# Interface mutations in a minibinder against a deazaflavin-dependent oxidoreductase

A phenylalanine on a target helix, met by nonpolar side chains from the binder's β-strands, marks this site on a nitroreductase family deazaflavin-dependent oxidoreductase. All structures and effects described here are computed predictions, untested by experiment.

Target sequence: MSPEQPTPRKPPSQIPSDMNAFNRKVIDDFRANRGHLTGPLAGRTLMLLTTTGAKSGKERIAVLGFGKDGDRYVVIASGNGAPSHPAWYLNLQARPIATVEVGPDKFKARARTARPEERDALKRLVPYIEQQQTLTKREIPIVVLER

Starting 64-residue minibinder: DNDDDVTLLAIMYLGDDTIIIFIKGDYVYFVAIDKDGKPKVYPVPRSDFTKEELEDIASSRLSQ

That phenylalanine is target F22. Target residues are always labelled as such, and all others belong to the binder. Each mutant is built on the running best and compared with it.

## The edge of the sheet

The F30Y/E53V/I57V mutant is predicted to bind less strongly than the starting design. Y30 still lies against target F22 and P40, and V57 against target A21, but V53 hardly reaches that alanine. I11 also loses its backbone hydrogen bond to target N80. Valine is short and favors helices poorly, which may contribute.

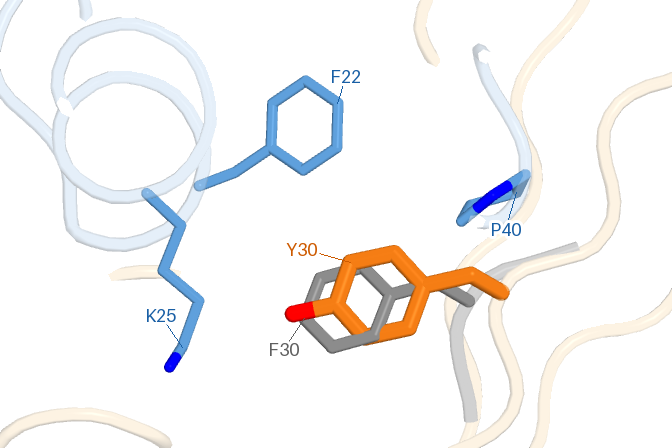
F30Y beside target F22, K25 and P40, with the old side chain gray, the new one orange and target residues blue. Each close-up shows one of several predicted models, with close polar atoms joined by dashes; the text follows the consensus of the predictions, so the two can differ.

Bearing Y42M/L62G, the binder is predicted to bind more strongly, and both mutations carry forward. M42 keeps contact with target P40 but gives up the tyrosine's hydrogen bond to the target G39 backbone. G62 grazes target G79, and Q64 gains a hydrogen bond to target N23. Replacing an unengaged leucine with flexible glycine may help the tail settle.

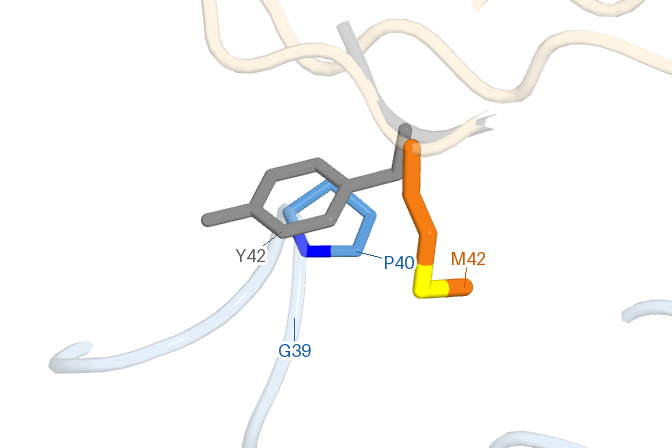
Y42M beside target G39 and P40.

## The first strand, its turn and the helix

Given G15F/R61E, the mutant is expected to fall far short of the running best. F15 fills space against target R44, L46, G65 and Y128, yet D17 stops packing against target R44 and Q64 loses its hydrogen bond. E61 drops the arginine's faint contact with target G79. The added ring may crowd the turn.

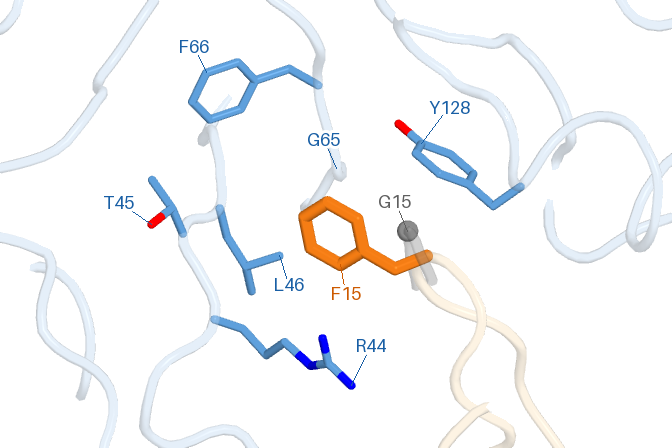
G15F among target R44, L46, G65 and Y128.

One would expect L14Q/G15W/S60N to bind far more weakly than the running best. L14 nestles among target L41, L46, V63 and L64, whereas Q14 leaves this nonpolar patch and W15 takes over part of it. Neighboring I11, Y13 and D17 lose contacts, while position 60 stays peripheral. Tryptophan in the turn seems a poor substitute for leucine in the strand.

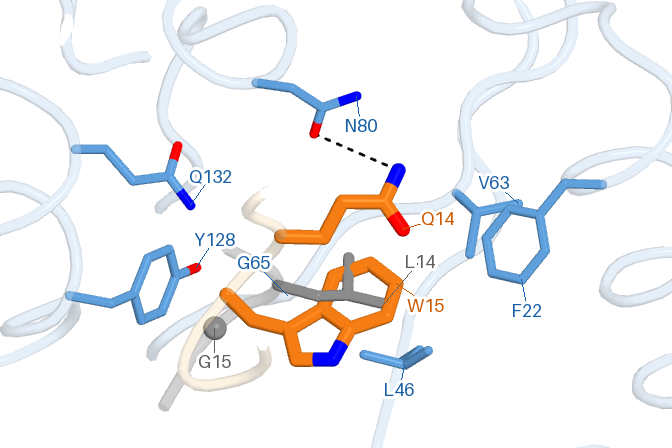
L14Q/G15W with target F22, L46, V63, Y128 and Q132.

The M12Q/D16P/F49Y mutant is predicted to bind much less strongly. No reliable bound arrangement emerges, so its contacts cannot be read. A polar amide in place of the methionine against target F22, or a proline constraining the turn, could be responsible.

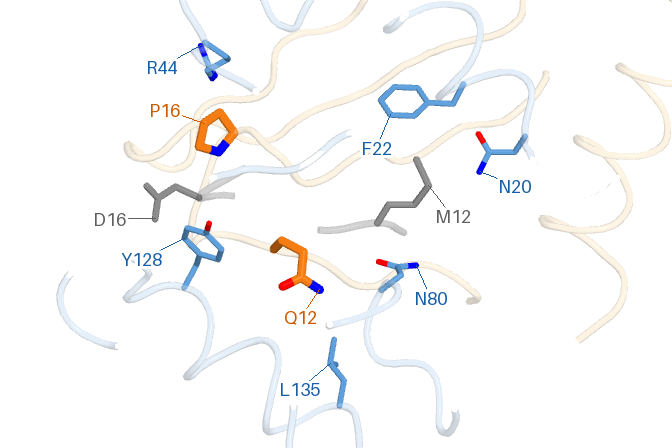
M12Q/D16P laid onto the earlier design's pose, with target F22, R44, N80 and Y128.

With M12L/E53Y, the binder's modelled binding is weaker. L12 still meets target F22. Y53 keeps target A21 and reaches target P12, but cannot form the glutamate's salt bridge to target R24. L14 also slips off target L64, and F49 off target K25. Either the lost charge or leucine's branched shape may matter.

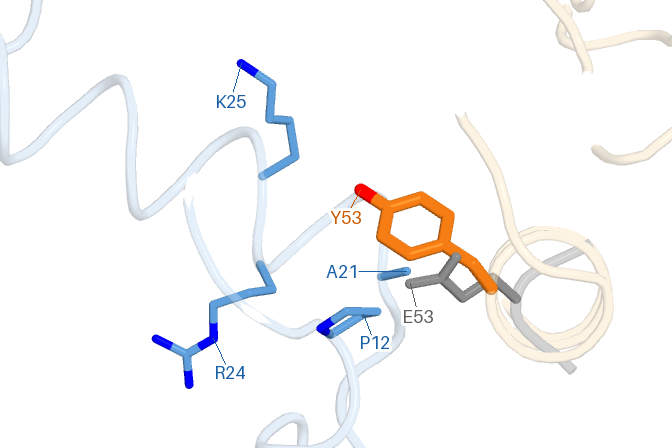
E53Y near target P12, A21, R24 and K25.

Given Y13F/E53A, the mutant is expected to fall short of the running best. F13 preserves the backbone hydrogen bond to target N80 and the packing with target Q132 and L135. A53 loses the salt bridge and most contact with target A21. The binder shifts, breaking backbone bonds from I11 and Q64. The larger local loss is at position 53, although neither mutation is isolated.

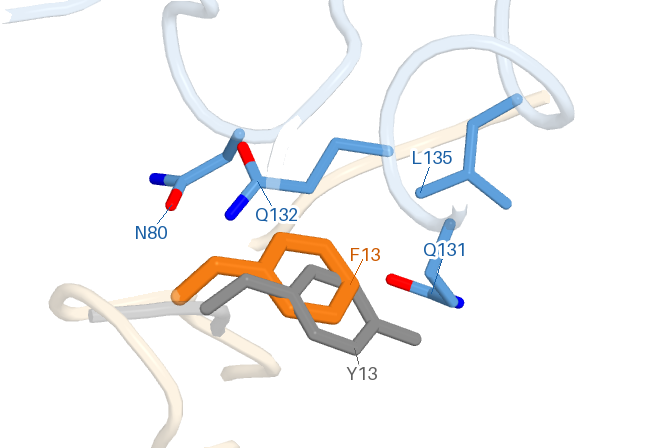
Y13F beside target N80, Q131, Q132 and L135.

One would expect L14H/S60N/R61S to bind far more weakly. This mutant cannot be placed on the target with confidence. S60 and R61 only skim the surface in the running best, so a polar histidine in the leucine's hydrophobic patch is the likelier cause.

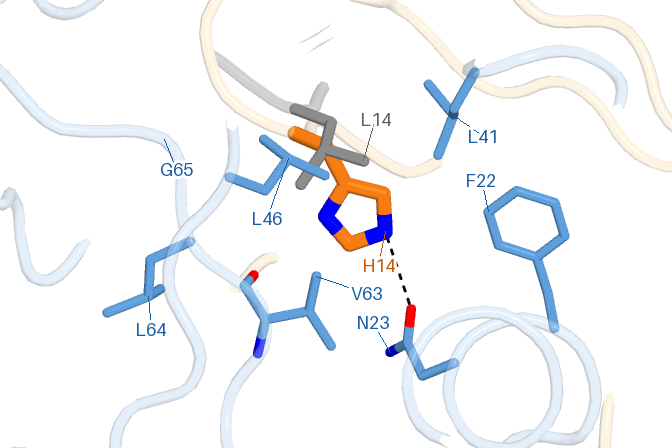
L14H with target F22, L41, L46, V63 and L64.

The L14I/I23L/F30I mutant is predicted to bind more strongly and becomes the running best. I14 retains target L46 and V63, I30 adds target P40 to its contact with target F22, and L23 stays off the interface. Y13 gains packing against target N80, although I11 and Q64 lose hydrogen bonds. The isoleucines may fit these nonpolar surfaces better, but the contacts alone do not explain the gain.

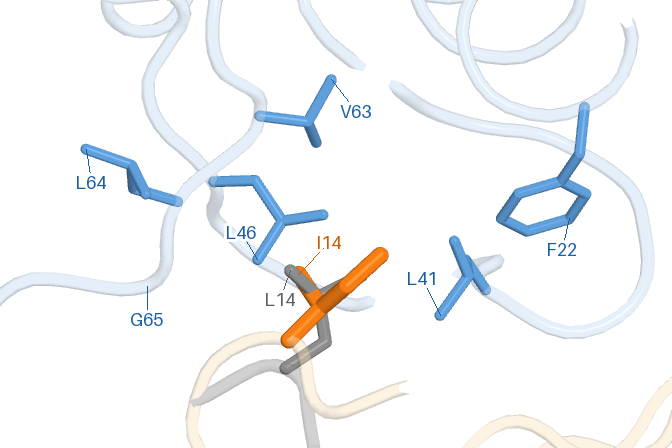
L14I with target F22, L41, L46, V63 and L64.

Bearing G15S/F49L, the binder is predicted to bind less strongly. S15 makes a backbone hydrogen bond to target Q132, which glycine only brushes in the running best. L49, however, loses the ring's packing against target A21 and K25, suggesting that leucine lacks the necessary reach.

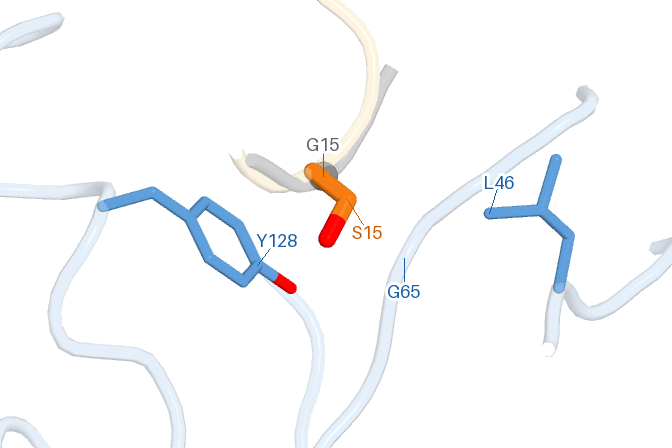
G15S near target L46, G65 and Y128.

## The tail and the charged rim

Given I11Q/D34E/G62F, the mutant is expected to trail the running best. Q11 loses a marginal contact with target N80, E34 grazes target R44 as aspartate does, and F62 finds no stable partner. These small changes leave the decline unexplained.

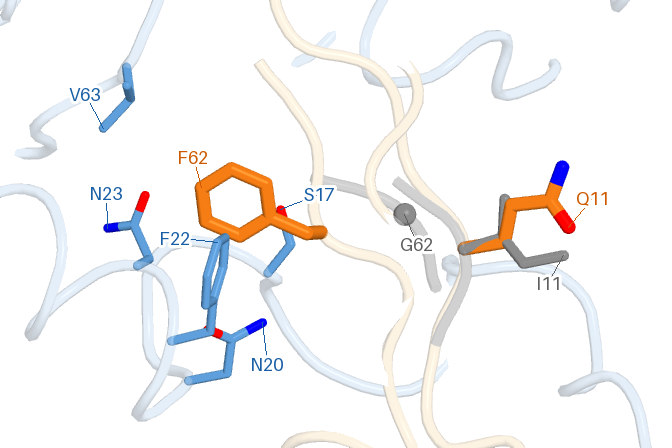
I11Q/G62F near target N20, F22, N23 and V63, with the old binder laid onto the new pose.

One would expect D17E/D34E/K40Q to bind more weakly. E17 keeps the salt bridge to target R44, and E34 remains marginal. Q40 loses the lysine's packing with target P40 and its hydrogen bond to the target A42 backbone. Farther away, the bridge from E53 to target R24 breaks, so the cost may be spread across the interface.

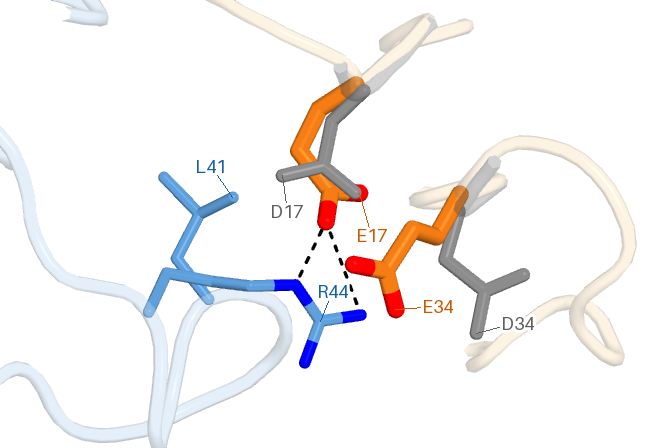
D17E/D34E beside target L41 and R44.

The K40E/S63A mutant is predicted to bind about as strongly and is not retained. E40 gives up the hydrogen bond to target A42 but removes a positive charge near target R44, effects that may cancel. A63, like serine, makes only glancing contacts.

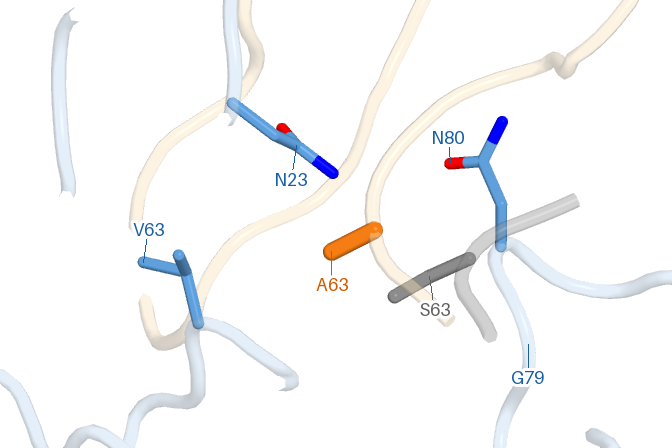
S63A near target N23, V63, G79 and N80.

## The target helix and adjoining loops

Bearing M12G/F49I/E55I, the binder is predicted to bind far less strongly. G12 has no side chain to offer target F22, I49 loses target A21 and K25, and position 55 remains outside the interface. The binder shifts, and E53 loses its salt bridge. A new hydrogen bond from D56 to the target A21 backbone apparently cannot offset the missing packing.

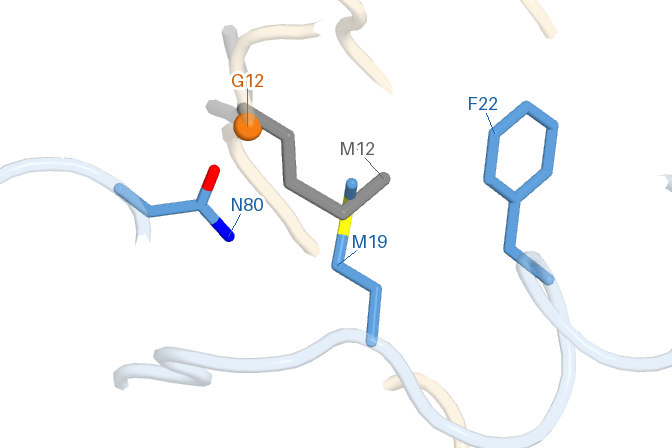
M12G beside target M19, F22 and N80.

Given E55M/S63N, the mutant is expected roughly to equal the running best, which stays unchanged. Position 55 has no steady partner before or after, and N63 only skims target N23, N80 and W88, consistent with both positions being peripheral.

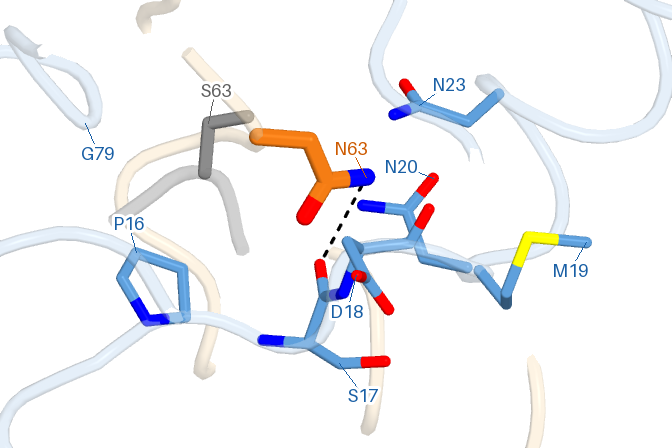
S63N near target M19, N20, N23 and G79.

One would expect A32V/S47T/F49Y to bind more tightly, and these mutations are kept. V32 extends alanine's contact with target P40 to target L41, plausibly filling a nonpolar gap. Y49 preserves the ring contacts with target A21 and K25, while T47 remains unengaged. D56 gains a salt bridge to target R24 and a hydrogen bond to the target A21 backbone, and K40 no longer sits near the like charge of target R44. No single mutation can be credited.

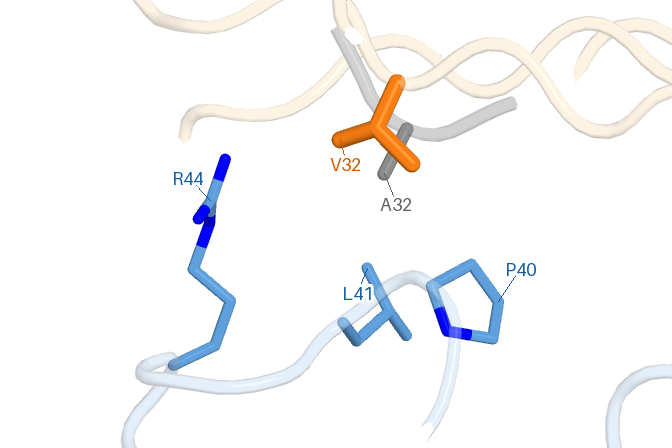
A32V beside target P40, L41 and R44.

## The interface as a whole

The overall best design carries L14I/I23L/F30I/A32V/Y42M/S47T/F49Y/L62G. It is predicted to bind far better than the starting design, with a confidently modelled interface.

Final sequence: DNDDDVTLLAIMYIGDDTIIIFLKGDYVYIVVIDKDGKPKVMPVPRTDYTKEELEDIASSRGSQ

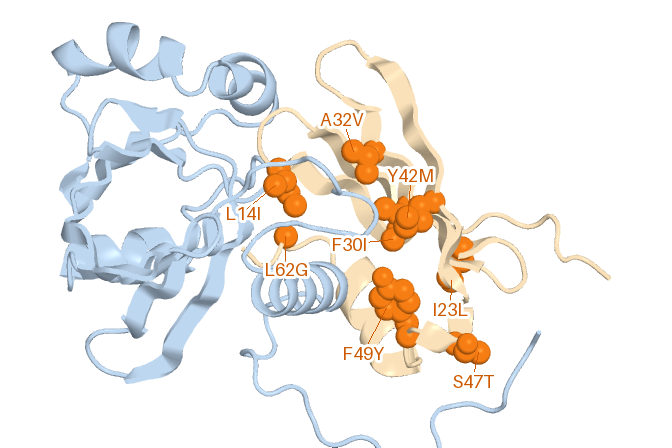
The final complex, with the target pale blue, the binder pale orange and side chains that differ from the start as orange spheres.

Because the mutations come in groups, preferences at single positions are inferences. The predictions favor a nonpolar sheet face: M12, I19, I21 and I30 around target F22, an aliphatic residue at 14 against target L46 and V63, and V32 and M42 over target P40. Y13 holds target N80 through a backbone hydrogen bond and rests against target Q132 and L135.

Around this core, they favor glycine at 15, an aromatic ring at 49, I57 against the target helix, and acidic side chains at 17 for target R44 and at 53 and 56 near target R24. Positions 55 and 63 appear tolerant. They disfavor polar residues at 12 or 14, removal of the side chain at 12, bulk at 15, aliphatic replacements at 49 and loss of the glutamate at 53.